The target is a DUF3775 domain-containing protein from Rhodobacterales.

Target sequence: MLDISLAKIVRVIALAREYGSDGVSTRRYISELNEDEQSSLVALMWVGRGSYAPDDIEEARRLAVAEHTAPTETYLGGEPQLADMLEDGLDAMEINVADAEDHLRERP

Starting nanobody, numbered sequentially along the chain: QVQLVESGGGLVQAGGSLRLSCAASGRPLSSLVVGWFRQAQGKEREFVATITGSRGNTYYTNSVKGRFTISRDDATNTVYLQMNSLKPEDTAIYYCAALRLAAYVSISSPEGYDYWGQGTQVTVSS

Modelled complex:
């Protein structure tokens, strides 16, 4: 489960497309997210790049926390394909998120 | 241990096509990120394309988008790079590279890759 809202993910994607992944606005926005949001972005990008299956998102997020050494905005800014990878991650999670969205729609 | 063997390089006229192959052994492709890099005379090794993981996601450097297509065949454990509309600036040694499932690496950077092939020369004449 990701601990970041879809709106924030979409915002990162939009900033990365407009200013580049290493652009000042992109890096600043990422740096201002809390640790749970940042690790969720990293895990989502790893799912999008194909390193983890969508079902393994919790393992990916745990590793993003456990192995974190550099600022998240520096790491993600070093990936020029960031926006595409995040979108691919959302697409992958939508297959599993569609099942979870049925579950989420049953919540308040 | 992963071993990578490239083939398919050669001399081709501008506008022509080549298909490179990268035969992988030691691990199934579903457990690897596989990328193509190239190094022109006197330049640093640069990212060309990558294909990743169980979903087979693909990413390309801007100068080859629309012209190059990376693909794979899991049954033969082989990655392909189809290069169309070749230009003289595509002349380089092309390397296949792989990394195992990894956390904090960049798949667009050669420093992140653990295994490398020997390289195959592609020469595009004007």
């Amino acid at each position: 489960m990701l601990d970041i809202s879809l709106a924030k993910i979409v915002r990162v994607i939009a900033l990365a497309r407009e200013y580049g992944s290493d652009g000042v606005s992109t890096r600043r926005y990422i740096s201002e997210l809390n640790e749970d949001e940042q690790s969720s972005l990293v895990a989502l990008m790893w799912v999008g790049r194909g390193s983890y299956a969508p079902d393994d998102i919790e393992e990916a997020r745990r590793l993003a926390v456990a192995e974190h050494t550099a600022p998240t905005e520096t790491y993600l800014g070093g990936e020029p394909q960031l926006a595409d990878m995040l979108e691919d991650g959302l697409d992958a999670m939508e297959i599993n998120v569609a099942d979870a969205e049925d579950h989420l729609r049953e919540r308040p | 241990q992963v071993q990578l063997v490239e083939s398919g390089g050669g001399l081709v006229q501008a506008g022509g096509s080549l298909r490179l192959s990268c035969a992988a052994s030691g691990r199934p492709l579903s457990s690897l990120v596989v990328g193509w890099f190239r190094q022109a005379q006197g330049k640093e090794r640069e990212f060309v394309a990558t294909i990743t993981g169980s979903r087979g996601n693909t990413y390309y450097t801007n100068s080859v988008k629309g012209r190059f297509t990376i693909s794979r065949d899991d049954a033969t454990n082989t990655v392909y790079l189809q290069m169309n509309s070749l230009k003289p600036e595509d002349t380089a040694i092309y390397y296949c590279a792989a990394l195992r499932l990894a956390a904090y690496v960049s798949i667009s950077s050669p420093e992140g890759y653990d295994y490398w092939g020997q390289g195959t020369q592609v020469t595009v004449s004007s």

All structures here are computer models, and every effect on binding is predicted from them rather than measured.

## Mutant 1

The nanobody mutant T52→N + L101→S is predicted to bind more tightly and becomes the parent sequence. In CDR2, N52 keeps threonine's hydrogen bond to the backbone of target R49 but leans against G50, while binder N57 takes up contact with R49. In CDR3, S101 gives up leucine's contact with target S51, and elsewhere binder R55 leaves target A92. Neither mutation can be credited alone.

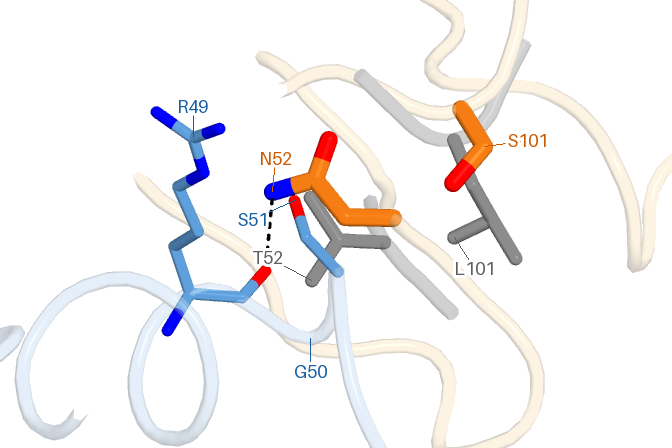
T52→N + L101→S beside target R49, G50 and S51, with old side chains gray, new ones orange and target residues blue. These views use one predicted model apiece and draw its polar contacts as dashes; the text follows the consensus of the predictions, so the two can differ.

## Mutant 2

G53→K + Y104→N is predicted to bind far more weakly, and no reliable complex emerges. Binder G53 only grazes target G50, but Y104 of CDR3 nestles among target V42, W46, A64, E67, H68 and Y75 and hydrogen-bonds to the A64 backbone. Asparagine is probably too small for this site, although the lysine may also interfere.

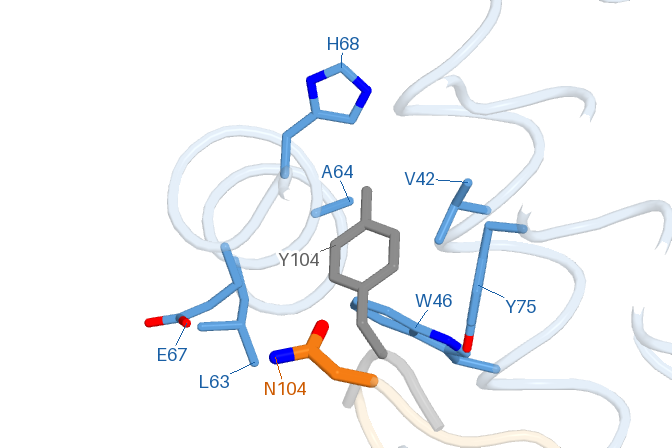
Y104→N among target V42, W46, A64, E67, H68 and Y75.

## Mutant 3

With Y59→P + A102→M, predicted binding is weaker. Binder Y59 in CDR2 lies across target R49, Q81, D84, M85 and D88 and forms hydrogen bonds with D88 and the G48 backbone. Proline retains only the M85 contact. Since M102 preserves the backbone bond to target R49, the missing ring is the likelier cause.

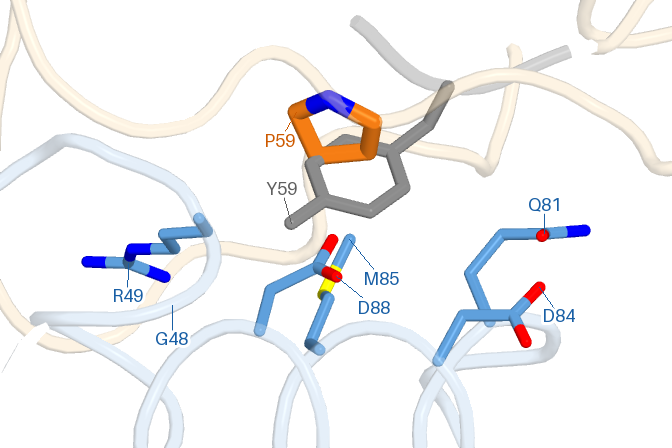
Y59→P near target G48, R49, Q81, D84, M85 and D88.

## Mutant 4

G53→S + Y104→F is also expected to bind more weakly. F104 touches the same six target residues as tyrosine but lacks the hydroxyl that bonds to the A64 backbone. Binder S53 finds no lasting partner, though S54 gains a bond to the backbone of target G50. The loss may reflect the missing hydroxyl, reduced flexibility at position 53, or both.

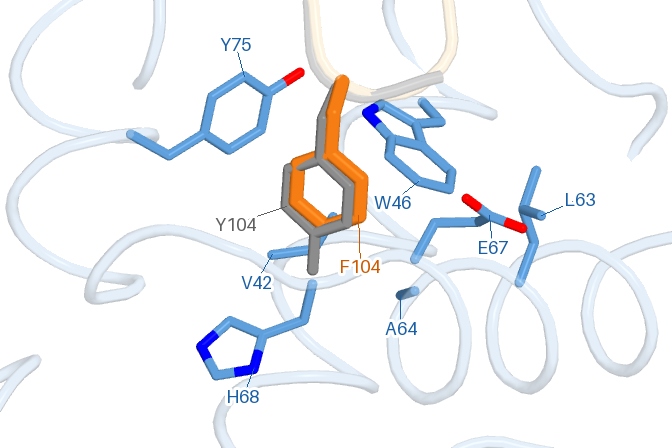
Y104→F among target V42, W46, A64, E67, H68 and Y75.

## Mutant 5

R100→P leaves predicted binding essentially unchanged, and the parent sequence is kept. Neither residue makes a persistent contact with the target, and CDR3 apparently tolerates a rigid proline here.

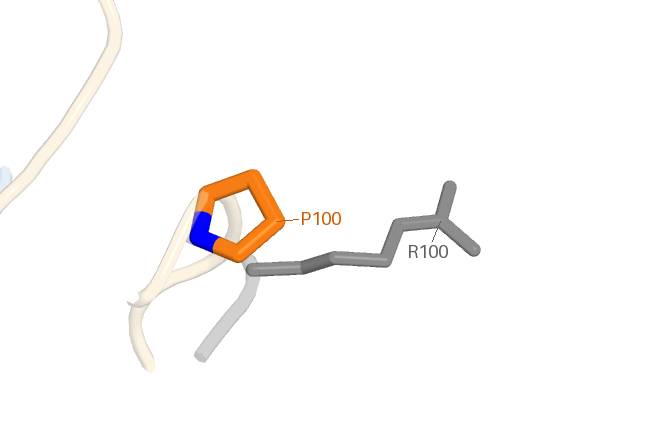
R100→P, with no target residue close enough to be shown.

## Mutant 6

For G53→R + S108→A, the prediction is weaker binding. R53 gains a hydrogen bond to the backbone of target S51, but alanine cannot replace the bond from binder S108 to the E79 carboxylate. Binder A103 also loses backbone bonds to target R49 and Y75, suggesting that one or both mutations unsettle CDR3.

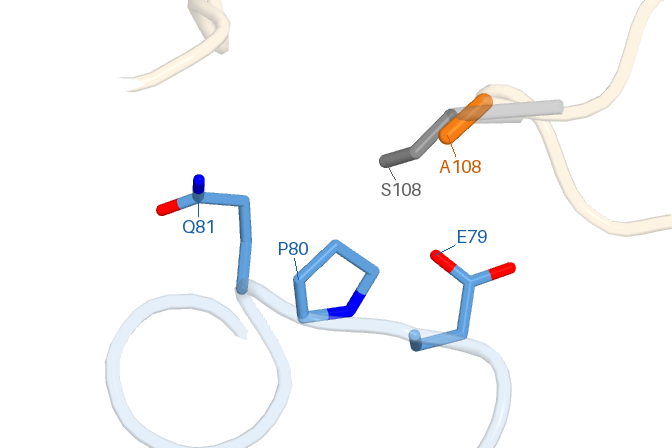
S108→A beside target E79, P80 and Q81.

## Mutant 7

R55→P + I107→M is predicted to bind much more weakly, with no dependable docking geometry. In the parent sequence, R55 donates a hydrogen bond to the backbone of target V47, and I107 rests against target R49 and M85. Proline has no donor and constrains CDR2, while methionine is more flexible than isoleucine. Either could be responsible.

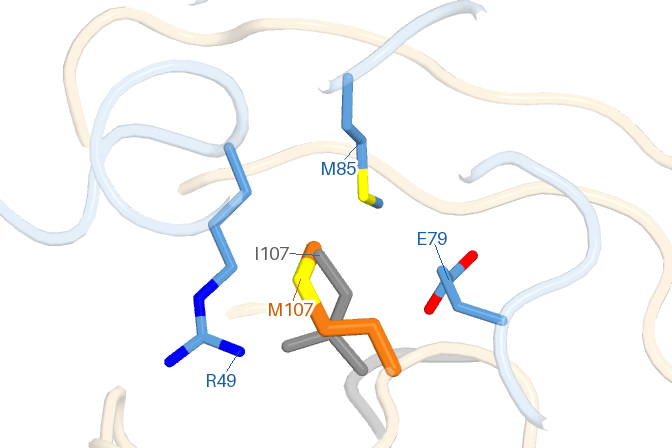
I107→M near target R49, E79 and M85.

## Mutant 8

Far weaker binding is predicted for N52→T + Y104→F, which cannot be placed on the target with confidence. The pair removes both the tyrosine hydroxyl that bonds to target A64 and the asparagine beside target R49 and G50. Phenylalanine has now appeared in two weakened mutants, which suggests that the hydroxyl matters without proving it.

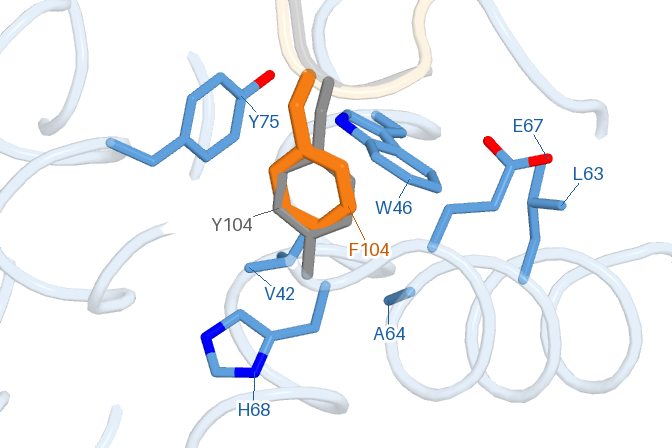
Y104→F in the site formed by target V42, W46, A64, E67, H68 and Y75.

## Mutant 9

N57→I + I107→A is expected to bind far more weakly and likewise yields no trustworthy complex. Binder N57 hydrogen-bonds to the backbone of target G48 and touches R49 and G50. Isoleucine's side chain cannot form such a bond, and alanine at 107 offers little surface to target R49 and M85. The two effects cannot be separated.

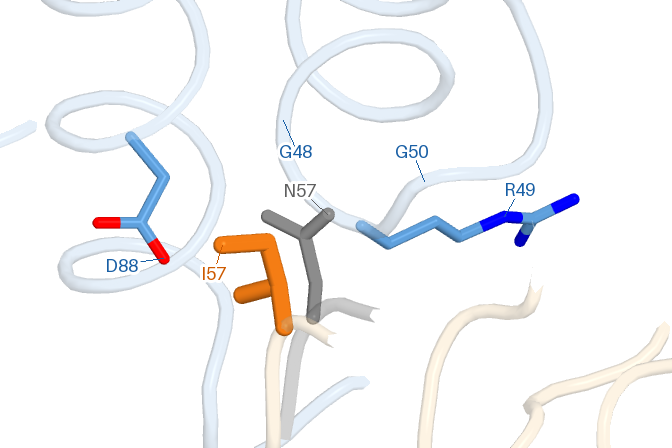
N57→I laid onto the parent's pose, near target G48, R49, G50 and D88.

## Mutant 10

G112→D is predicted to bind more tightly and is carried forward as the parent sequence. Neither glycine nor aspartate at this CDR3 position has a stable contact with the target, so the contacts do not explain the gain. An effect on loop conformation is one possibility.

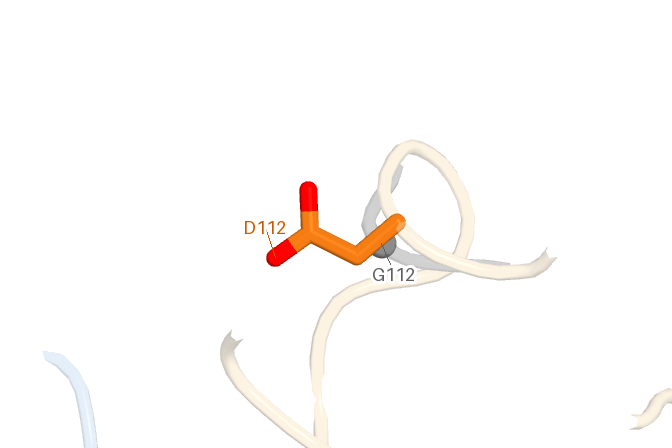
G112→D, with no target residue near enough to be drawn.

## Mutant 11

Y59→F + A102→R tightens predicted binding, and both mutations enter the parent sequence. F59 loses the hydrogen bonds to target G48 and D88 but still covers R49, Q81, D84 and M85, so the ring appears to matter more than its hydroxyl. R102 keeps alanine's backbone bond to target R49. Its charge might suit this acidic target, but no salt bridge appears, and the contacts leave the gain unexplained.

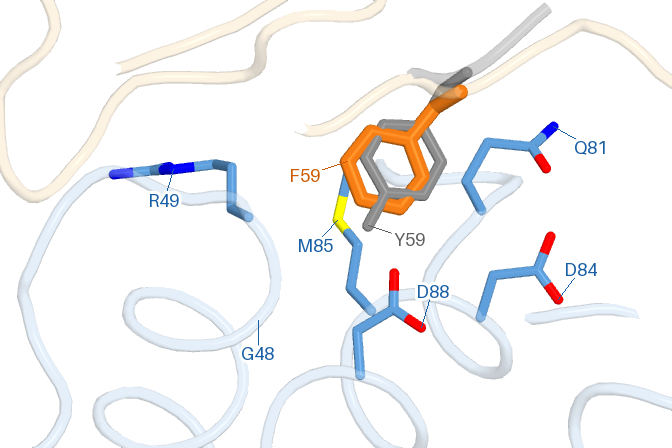
Y59→F near target G48, R49, Q81, D84, M85 and D88.

## Mutant 12

N52→T + V105→S is predicted to bind much more weakly. T52 still bonds to the backbone of target R49 but loses the hydrogen bond that N52 now makes with target S51. S105 preserves valine's backbone bonds to target R49 and Y75. These small contact changes hardly account for so large a drop, and valine may be needed to shape CDR3.

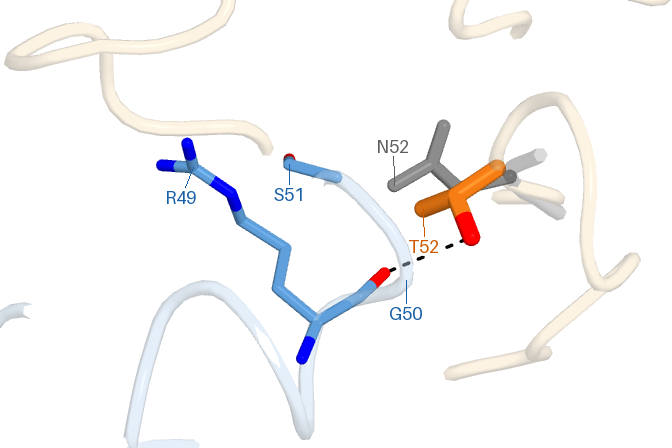
N52→T beside target R49, G50 and S51.

## Mutant 13

On its own, I107→N weakens predicted binding. Asparagine still reaches target R49 but no longer touches M85, and new contacts from binder N52 and R55 to target G50 do not compensate. A polar amide seems a poor substitute for isoleucine against the greasy methionine side chain.

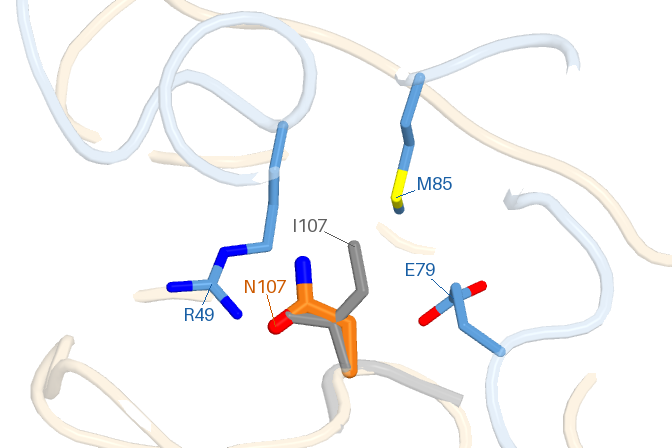
I107→N near target R49, E79 and M85.

## Mutant 14

The conservative mutation V105→L is predicted to bind far more weakly. Leucine keeps the backbone bonds to target R49 and Y75 and even adds a contact with R49. However, two CDR2 hydrogen bonds disappear, from N52 to target S51 and from R55 to target V47. The larger side chain may shift the fit, and the earlier serine mutant is also consistent with a need for valine's compact, branched shape.

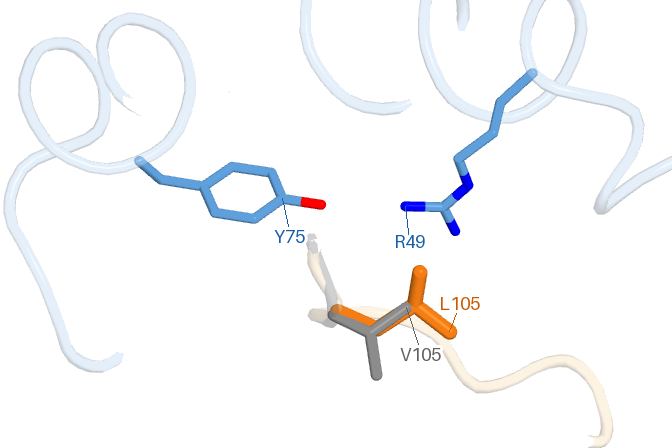
V105→L beside target R49 and Y75.

## Mutant 15

Predicted binding is much weaker with F59→Y + Y104→H. Y59 recovers its hydrogen bonds to target G48 and D88. H104 retains the bond to the target A64 backbone and contacts with W46 and E67, but loses V42, H68 and Y75. Binder R55 also lets go of target V47. The smaller ring probably underfills its site, although the reversion at 59 may contribute.

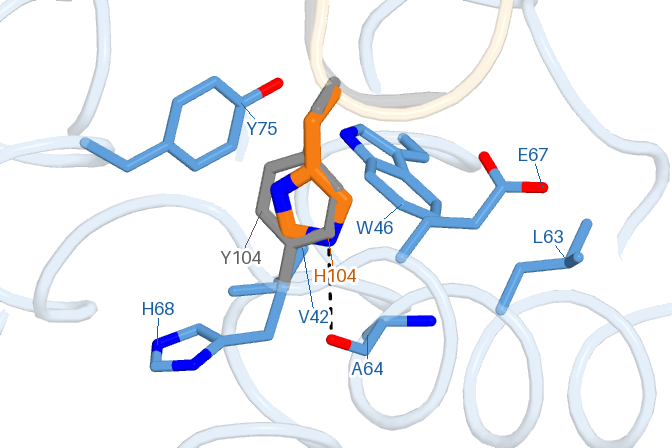
Y104→H among target V42, W46, A64, E67, H68 and Y75.

## Mutant 16

F59→N + R102→D is expected to bind far more weakly. Like proline before it, N59 touches only target M85, abandoning R49, Q81 and D84, and the bond from binder R55 to target V47 is lost. D102 keeps the backbone bond to target R49. Loss of the aromatic surface is a plausible cause, possibly compounded by a new negative charge facing an acidic protein.

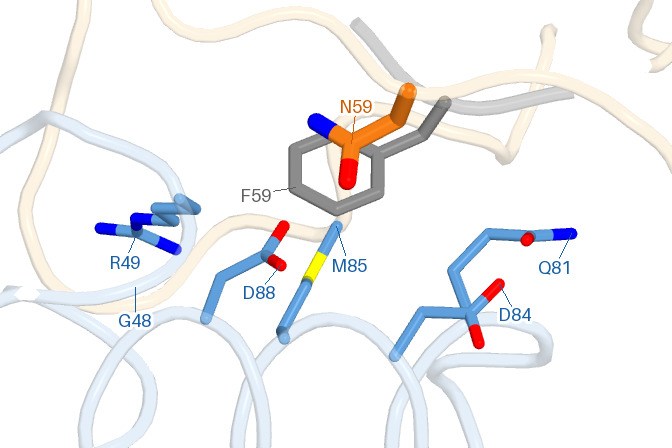
F59→N near target R49, Q81, D84 and M85.

## Mutant 17

Y104→R alone is predicted to bind much more weakly. Arginine bonds to the backbones of target A64 and E67 and touches W46 and Y75, but misses V42 and H68. Bonds from binder R55 to target V47 and from binder R102 to target R49 also vanish. An extra hydrogen bond apparently cannot replace the fit of a broad aromatic ring.

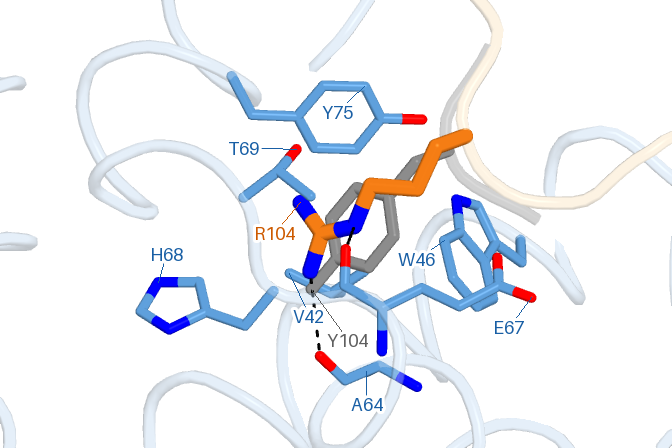
Y104→R among target V42, W46, A64, E67, H68 and Y75.

## Mutant 18

N52→Q is predicted to bind about as tightly as the parent sequence, which is retained. The longer amide gives up the bond to the target R49 backbone, but lies against R49 and G50 and bonds to both the backbone and side chain of S51. The exchange appears to be roughly even.

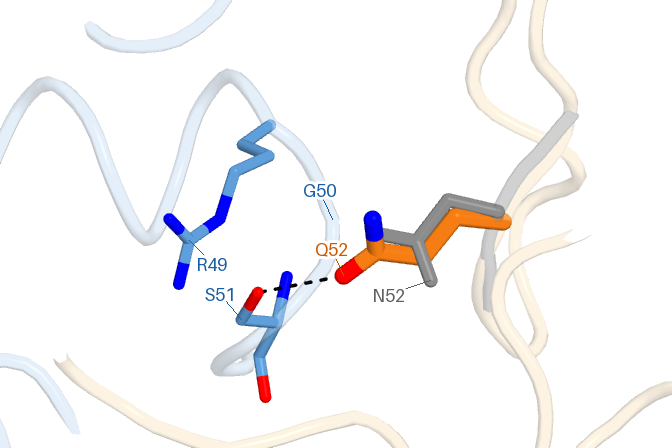
N52→Q beside target R49, G50 and S51.

## Mutant 19

For N57→D + F59→L, far weaker binding is predicted, and the complex cannot be modelled reliably. Aspartate lacks the amide donor with which N57 presumably bonds to the backbone of target G48. Leucine is hydrophobic but lacks the flat face that F59 presents to target R49, Q81, D84 and M85. Either loss could contribute.

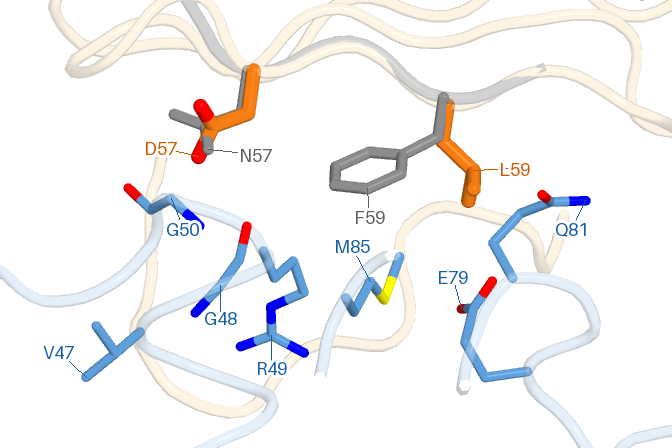
N57→D + F59→L laid onto the parent's pose, near target G48, R49, G50, Q81 and M85.

## What the target wants from a binder

The best design is mutant 11, which carries T52→N + Y59→F + L101→S + A102→R + G112→D. It is predicted to bind far more tightly than the starting nanobody, although its modelled interface is only moderately certain.

Its sequence is: QVQLVESGGGLVQAGGSLRLSCAASGRPLSSLVVGWFRQAQGKEREFVATINGSRGNTFYTNSVKGRFTISRDDATNTVYLQMNSLKPEDTAIYYCAALRSRAYVSISSPEDYDYWGQGTQVTVSS

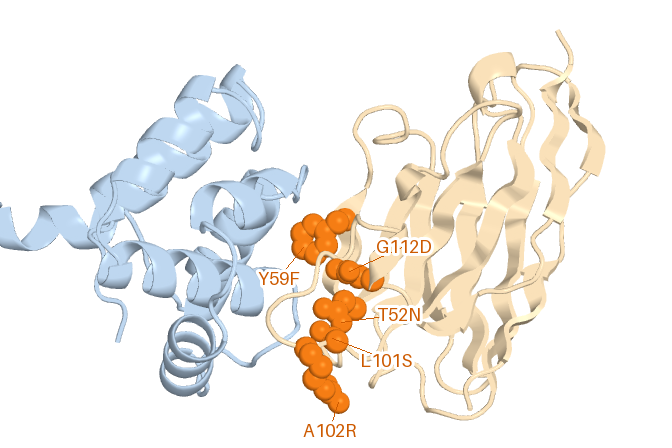
The final complex, with the target pale blue, the binder pale orange and side chains that differ from the start as orange spheres.

The predictions favor a binder that grips target R49 from two sides. CDR3 residues 102, 103 and 105 hydrogen-bond to it through their backbones, while CDR2 bonds to the target backbone from V47 to R49. On the CDR2 side, the favored residues are an amide at 52, either asparagine or glutamine, and hydrogen-bond donors at 55 and 57, although those two were mutated only in pairs.

Three larger binder side chains appear to anchor the interface. Position 104 favors tyrosine, which both fills the site around target W46 and bonds to A64. Position 59 favors an aromatic ring over target R49, Q81, D84 and M85, with no hydroxyl required. Position 107 favors hydrophobic isoleucine against target M85. Valine is preferred at 105, and serines 106 and 108 supply hydrogen bonds to target E79. Aspartate at 112 helps without an evident contact, and position 100 tolerates proline.

The predictions argue against replacing Y104, removing the ring at 59, making 107 polar or enlarging V105. Replacing G53 also calls for caution, since every such mutant is predicted to bind more weakly, though always with a second mutation present.